Engineer: The target is single-stranded DNA-binding protein: MNKIAATGRVVADAELRFTAAGDPIASFRLASDVGFGDKKTTNWFACQIWGKRGEALAPHLTKGQQVTVFGQLTLREWTNKDGVKAISPDIRVDEIELQGGKQSTAPAKDGGSAPFHVTDEMIPF

The starting minibinder is: SRRRRRRRLLRRYREAKRDYLSQRRRKRRLSRRHRRYLRRYENGDRSRRMRRILRRLAAEIEETAHKENYYFFEMMYAEQELENL

Structure prediction before any mutation:
Amino acid sequence: MNKIAATGRVVADAELRFTAAGDPIASFRLASDVGFGDKKTTNWFACQIWGKRGEALAPHLTKGQQVTVFGQLTLREWTNKDGVKAISPDIRVDEIELQGGKQSTAPAKDGGSAPFHVTDEMIPF
Amino acid sequence: SRRRRRRRLLRRYREAKRDYLSQRRRKRRLSRRHRRYLRRYENGDRSRRMRRILRRLAAEIEETAHKENYYFFEMMYAEQELENL
Repeated sequence: MNKIAATGRVVADAELRFTAAGDPIASFRLASDVGFGDKKTTNWFACQIWGKRGEALAPHLTKGQQVTVFGQLTLREWTNKDGVKAISPDIRVDEIELQGGKQSTAPAKDGGSAPFHVTDEMIPF
Repeated sequence: SRRRRRRRLLRRYREAKRDYLSQRRRKRRLSRRHRRYLRRYENGDRSRRMRRILRRLAAEIEETAHKENYYFFEMMYAEQELENL
């Protein structure tokens, strides 16, 4: 058992799929930045939210939406077409927070540093 | 050299993009088919044959979605490395 927390942005609109029994699964990709300054790198996660909550959230999980996910990480192993073992990080999301309105975050300087986009949603105090 | 590394990265990017788009198209086709069969199931066709078809489609969609994500991430990592040259 594990618990991962990851903050990042949705990279493309979430998609709905269904189990054999018809239970919904909302799927999306998360880009999560790690590190400081010019050494920042991005980690990519495949995220799934099961059930009615996922179905209800999917229309809000659009490209650029900032989120924090909490869930269980699985390092999914498979053999690709070249016979090489590959590993993909999957998160089964237990809890998710959508942060502000939809916004893009981008570096504040030329060529890629801190974000300089603004949220178009204000939360009253 | 940087020029040789750039050429390898561009090849990786193009190959990953091709595979990503192929898997995405296949996933969407399978998903449309799965929804049609699921609608029949919801409307009362609960036979063993129907349940088998739904299980096979769901498993195939899961496998395809996984491959789609893998190739999308490969494409993104190659793009990241190209930007850092």

Where do they meet?

Analyst: Mostly on the target's strands, where F18, W44 and W78 offer aromatic surfaces among charged E15, R17, R29 and R76. Its loops contribute A20 and K81. The binder's second helix makes most of the contacts, and its first adds some. All structures and binding effects here are computed, not measured, and may be mistaken.

Engineer: What consequence do the binder substitutions Y20R, E62I, E68Y and F73G have for binding?

Analyst: Predicted binding becomes much weaker, and no reliable pose emerges. Originally, E62 pairs with the target's R17 and R76, E68 pairs with its R29, and F73 rests against its R29, W44, F45 and A46. Removing both acids and the ring plausibly costs too much, though their shares are inseparable.

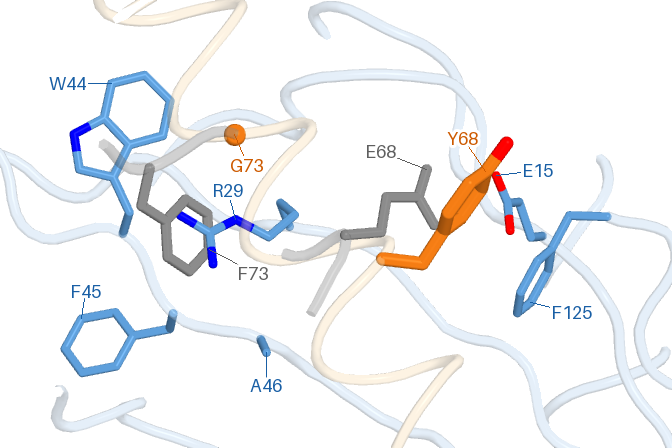
F73G and E68Y near target R29, W44, F45 and A46, with old side chains gray, new ones orange and target residues blue. Dashes in these pictures mark polar contacts in a single prediction; the description keeps to bonds found in a majority of the models.

Engineer: Does binding get worse or better with K27F, I61L, H66K and Y77H?

Analyst: Much worse, most likely. F27 gives up a salt bridge to the target's E15 to lean on its R17, which loses its pairing with binder E62. K66 abandons histidine's hydrogen bond to target W78 and brings positive charge near target R76. Poorer charge matching may explain the drop.

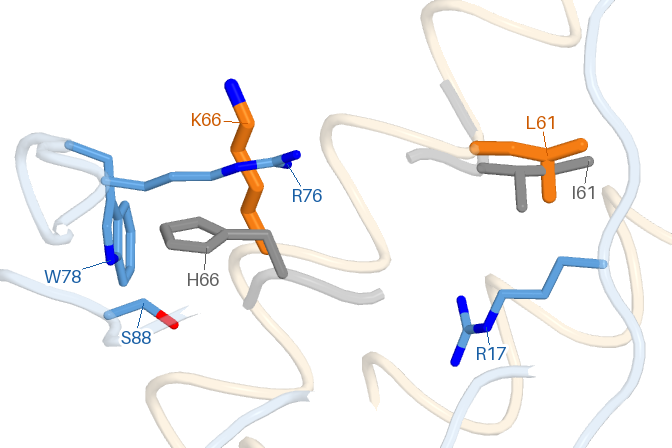
H66K and I61L with target R17, R76, W78 and S88.

Engineer: In the model, does M76I tighten or loosen the complex?

Analyst: It loosens the modelled complex greatly. Both side chains touch the target's W44, but binder H66 lets go of target W78 and hydrogen-bonds to target R76 instead. Branched isoleucine may fit less easily than flexible methionine, though the contacts hardly explain so large an effect.

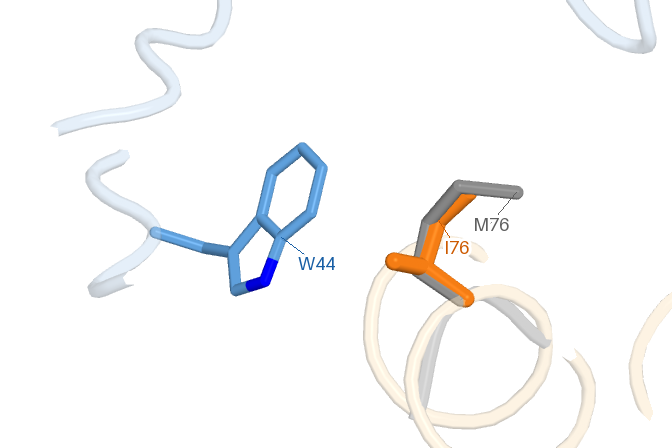
M76I beside target W44, with the old binder laid onto the new pose.

Engineer: What does F73M do to binding?

Analyst: Predicted binding weakens. Methionine keeps the target's W44 and F45 and reaches P89, but loses R29 and A46. A flat ring probably fills this patch better.

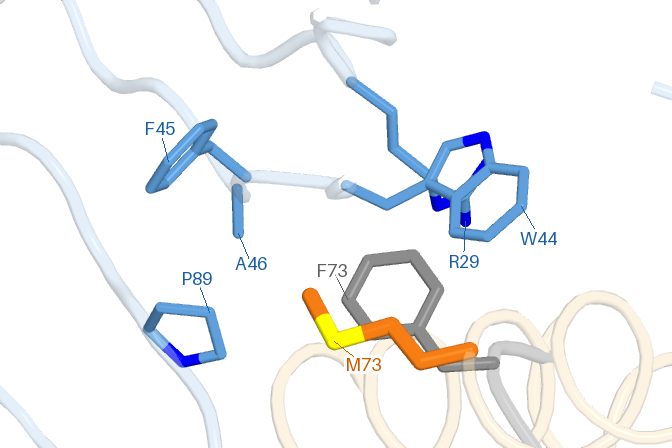
F73M among target R29, W44, F45, A46 and P89.

Engineer: Is binding worse or better with R33E, E62D, A65F and Q80E?

Analyst: Better, most likely, and this candidate becomes the baseline. Where alanine had no lasting contact, F65 lies across the target's E15, R17 and S27. D62 keeps both salt bridges, E33 stays clear of the target and E80 only grazes it, while binder R28 loses its pairing with E15. The added ring is a plausible contributor, but no substitution is isolated.

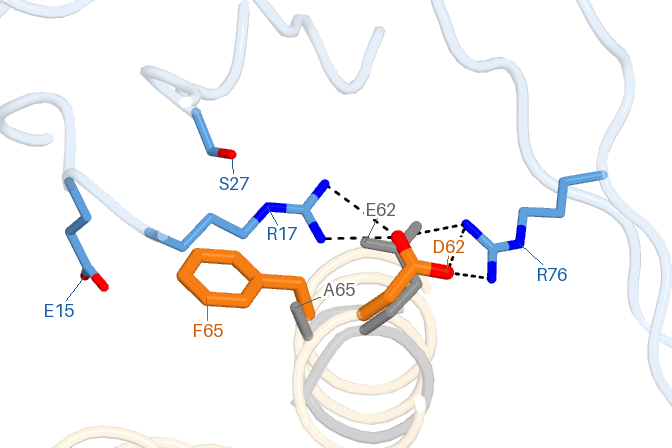
E62D and A65F with target E15, R17, S27 and R76.

Engineer: Does D19N tighten or loosen the complex?

Analyst: It is predicted to loosen it. Aspartate on the first helix forms a salt bridge with the target's K81, which neutral asparagine merely brushes. Their shapes are similar, so charge seems to matter.

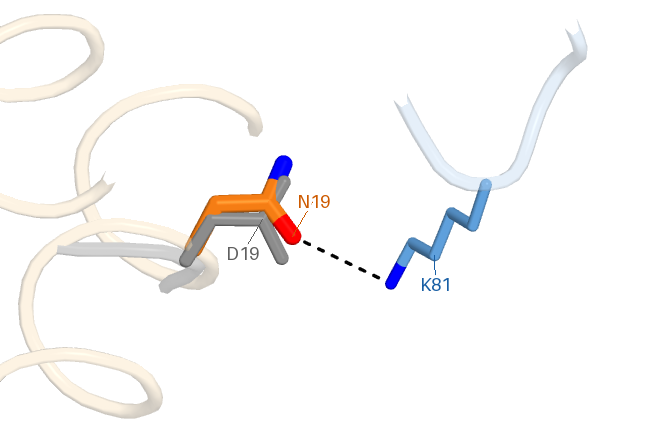
D19N beside target K81.

Engineer: What effect does H66Q have on binding?

Analyst: Essentially none is predicted, so the baseline stays. Glutamine still lies against the target's R76 and W78, and hydrogen-bonds to R76 in place of W78 and S88. Histidine's particular hydrogen bonds appear replaceable.

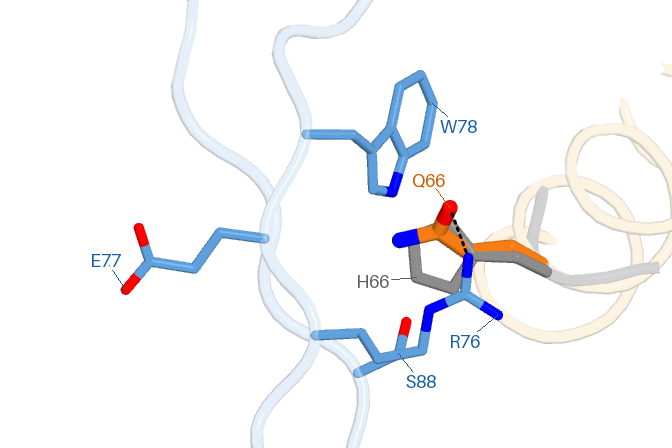
H66Q with target R76, W78 and S88.

Engineer: Do H34Y, F65D, H66A and M76A make binding worse or better?

Analyst: Much worse, most likely. D65 loses the ring's broad contact, A66 no longer reaches the target's W78, and Y34 trades contact with its F18 for a hydrogen bond to its T19 backbone. A76 still touches target W44. Shrinking several interface side chains probably leaves too little surface buried.

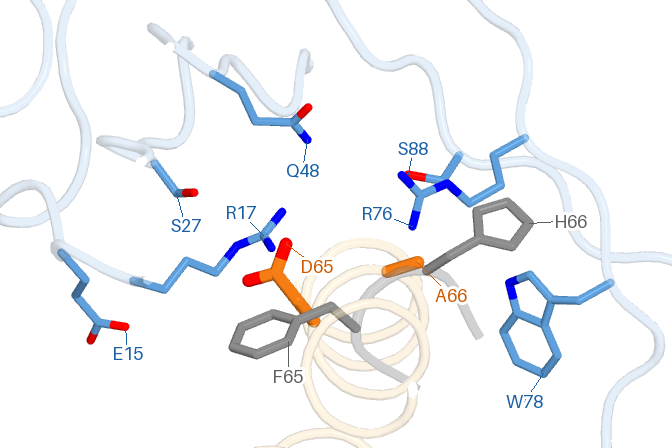
H66A and F65D with target E15, R17, S27, R76 and W78.

Engineer: Is the complex tighter or looser with H66M?

Analyst: Tighter in the model, and this candidate is the new baseline. Methionine forgoes histidine's hydrogen bonds and nestles against the target's R76, W78 and S88, while binder F73 gains contact with target P89. A flexible, nonpolar chain may suit the tryptophan and the arginine's hydrocarbon stem better than histidine or glutamine does.

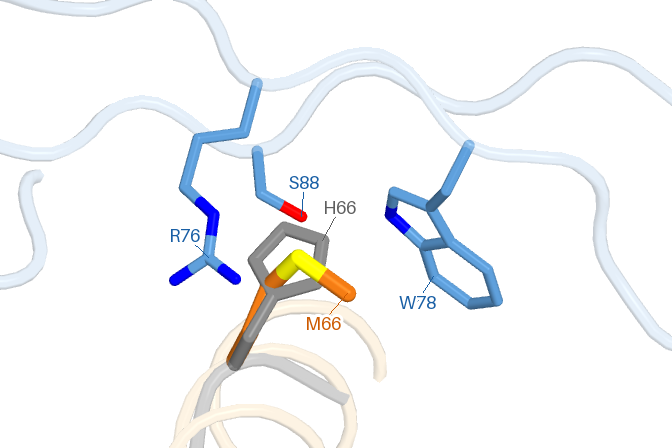
H66M against target R76, W78 and S88.

Engineer: What follows for binding from R18I, A58E, F65V and N69L?

Analyst: Predicted binding becomes much weaker, with no dependable pose. In the baseline, small A58 sits against the target's T19 and A20, and N69 hydrogen-bonds to its R29. Crowding the former spot, removing that bond and shrinking F65 could each contribute.

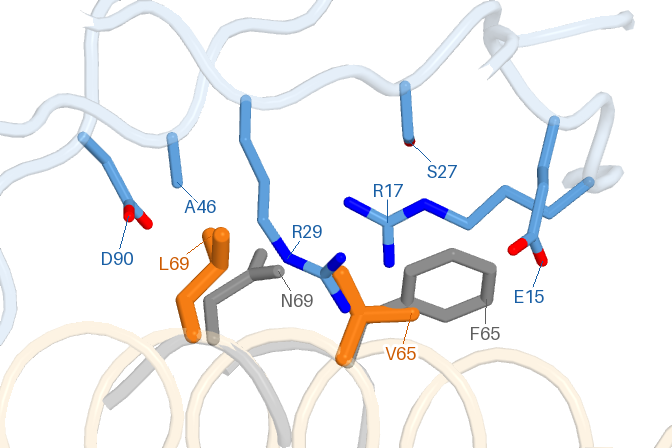
N69L and F65V near target E15, R17, S27, R29 and A46, with the variant laid onto the earlier design's pose.

Engineer: Does binding get worse or better with E68K?

Analyst: Worse, most likely. A salt bridge with the target's R29 gives way to two neighboring positive charges, which presumably repel. New contacts elsewhere, with the target's I123 and P124, do not compensate.

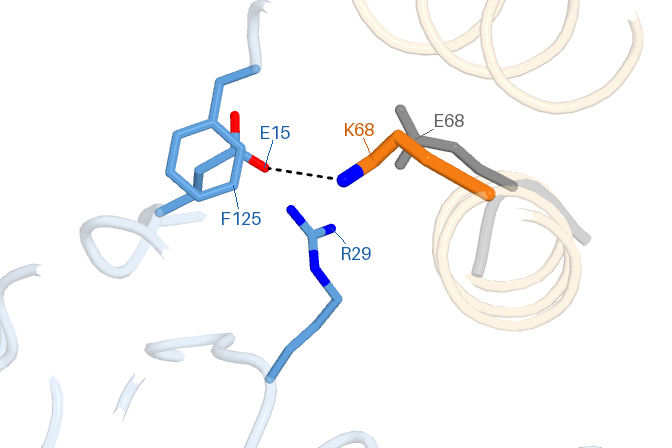
E68K with target E15, R29 and F125.

Engineer: Does Y41Q tighten or loosen the complex?

Analyst: Neither; the modelled complex is about as stable, and the baseline stands. Both residues only skim the target's A21, so this edge position seems to contribute little.

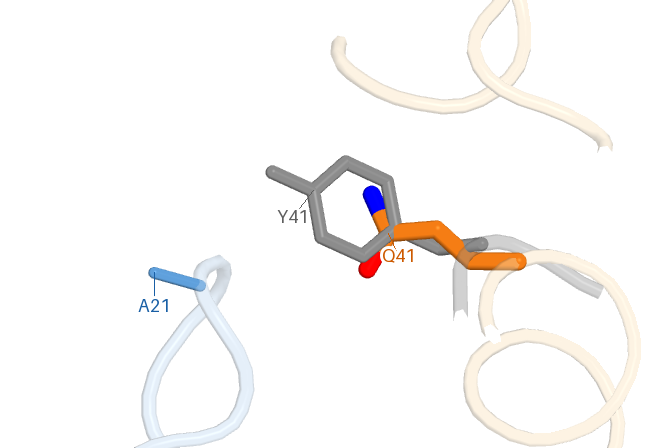
Y41Q beside target A21.

Engineer: What consequence does Y77K have?

Analyst: Predicted binding hardly changes, and tyrosine stays. Lysine also lies against the target's W44, probably through its long hydrocarbon stem. A few contacts elsewhere lapse without evident cost.

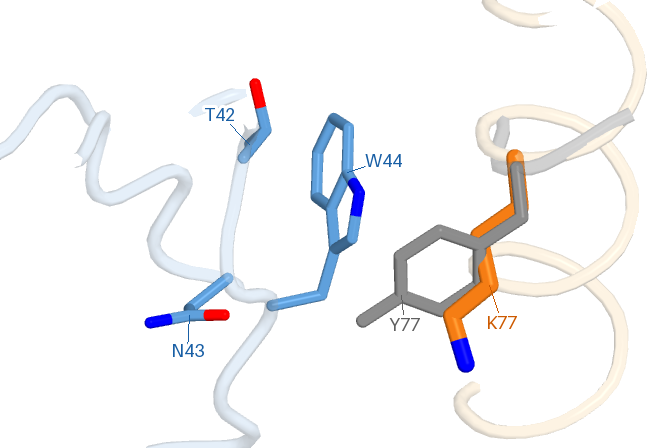
Y77K with target T42, N43 and W44.

Engineer: Is binding worse or better with R35E, L38V, I61R and F73E?

Analyst: Much worse, most likely, and the pose moves. Of phenylalanine's partners on the target, E73 retains only W44. Shorter V38 loses the target's F18 and G22, and R61 pairs with its E15 but sits near its positive R17. Lost nonpolar contact on both helices is a plausible cause.

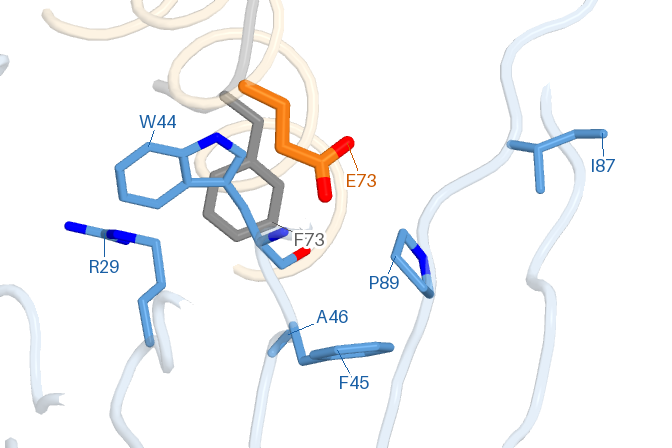
F73E with target R29, W44, F45, A46 and P89.

Engineer: Do Y20E, L38T, K67V and M76T tighten or loosen the complex?

Analyst: They loosen the modelled complex greatly. V67 and T76 still touch the target's W78 and W44 respectively, but T38 loses its F18 and G22, and binder H34 also leaves F18. That suggests a weakened grip by the first helix, although position 76 again receives a branched residue, so the cause is uncertain.

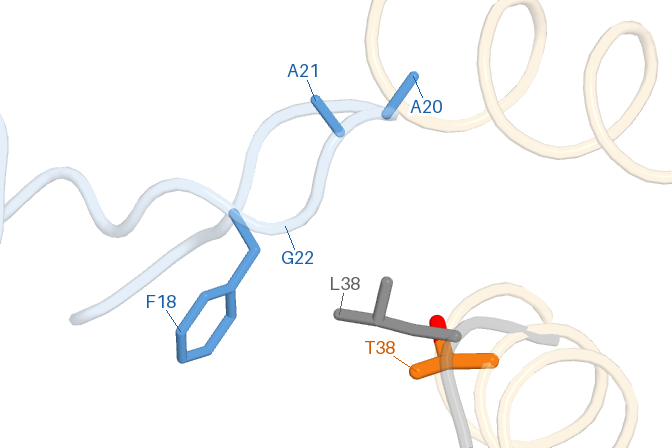
L38T near target F18, A20, A21 and G22.

Engineer: How does M66Y affect binding?

Analyst: Predicted binding becomes weaker. Tyrosine keeps the target's R76 and W78, but a backbone hydrogen bond replaces the packing against S88, and binder A58 slips off target T19. The bulky, rigid ring may adapt less well than methionine.

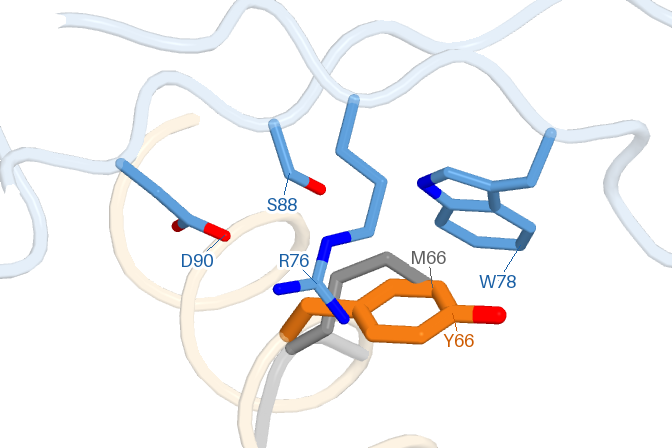
M66Y with target R76, W78 and S88.

Engineer: Does F65Y make binding worse or better?

Analyst: Most likely neither, so phenylalanine stays. The ring still covers the target's R17 and S27, and the hydroxyl hydrogen-bonds to its E15. That bond may only repay the cost of shedding water.

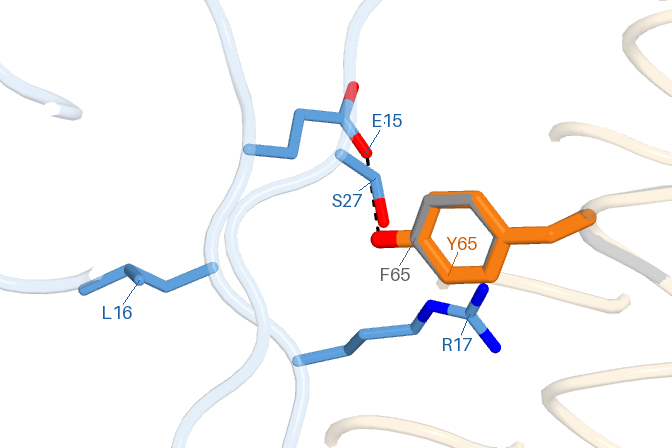
F65Y with target E15, R17 and S27.

Engineer: Is the complex tighter or looser with Y70F?

Analyst: Neither, in the model, and the baseline holds. Phenylalanine keeps the target's W78 and A86 and adds I87. The hydroxyl appears dispensable.

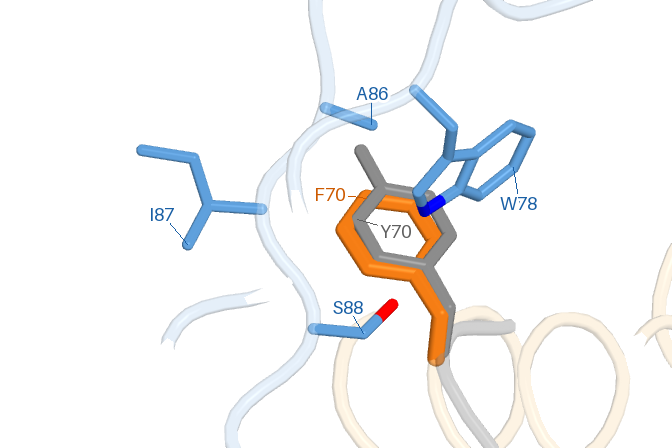
Y70F with target W78, A86 and I87.

Engineer: What do Y41W, R55M, F72L and F73T do to binding?

Analyst: Predicted binding becomes much weaker, and the binder repositions. On the target, L72 keeps R29 but loses V11 and W44, while T73 keeps only W44. Binder N69 also loses its hydrogen bond to R29. The adjacent rings probably help seat this helix, though the other substitutions could contribute.

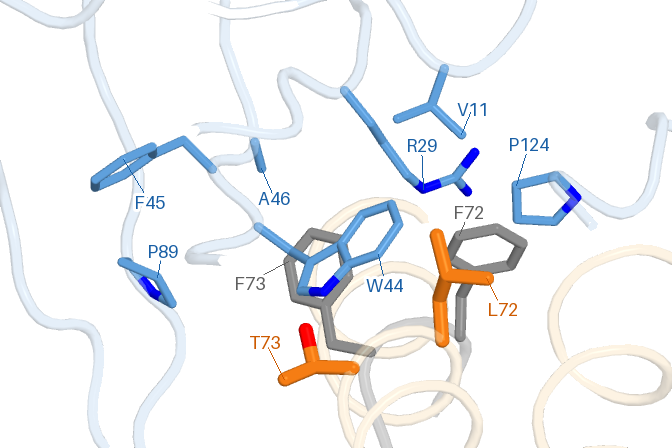
F73T and F72L with target V11, R29, W44, F45 and A46.

Engineer: Which design is best overall?

Analyst: The one carrying R33E, E62D, A65F, Q80E and H66M. It is predicted to bind far better than the start, with a confidently modelled interface: SRRRRRRRLLRRYREAKRDYLSQRRRKRRLSREHRRYLRRYENGDRSRRMRRILRRLAAEIDETFMKENYYFFEMMYAEEELENL

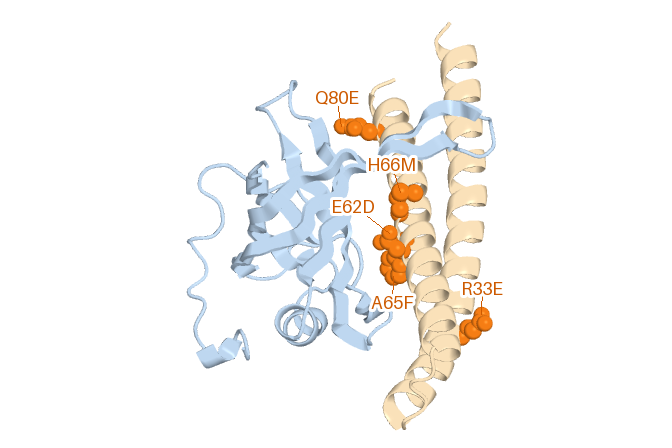
The final complex, with the target pale blue, the binder pale orange and side chains that differ from the start as orange spheres.

Engineer: What does this target want from a binder?

Analyst: The predictions favor a helix laying nonpolar side chains across the target's strands, with acids meeting its positive residues. Single substitutions support phenylalanine at binder position 73 and methionine at 76 by the target's W44, flexible methionine at 66 between its R76 and W78, and acids at 19 and 68 facing its K81 and R29.

Grouped substitutions suggest, less firmly, an aromatic ring at 65 over the target's R17, an acid at 62, phenylalanine at 72, leucine at 38 against its F18, and keeping binder A58 and N69. Position 70 accepts either tyrosine or phenylalanine, and 41 and 77 tolerate the polar replacements tried.

The predictions disfavor positive charge beside the target's arginines, branching at 76, tyrosine at 66 and shrinking the central aromatic residues. An extra hydrogen bond alone promises no gain.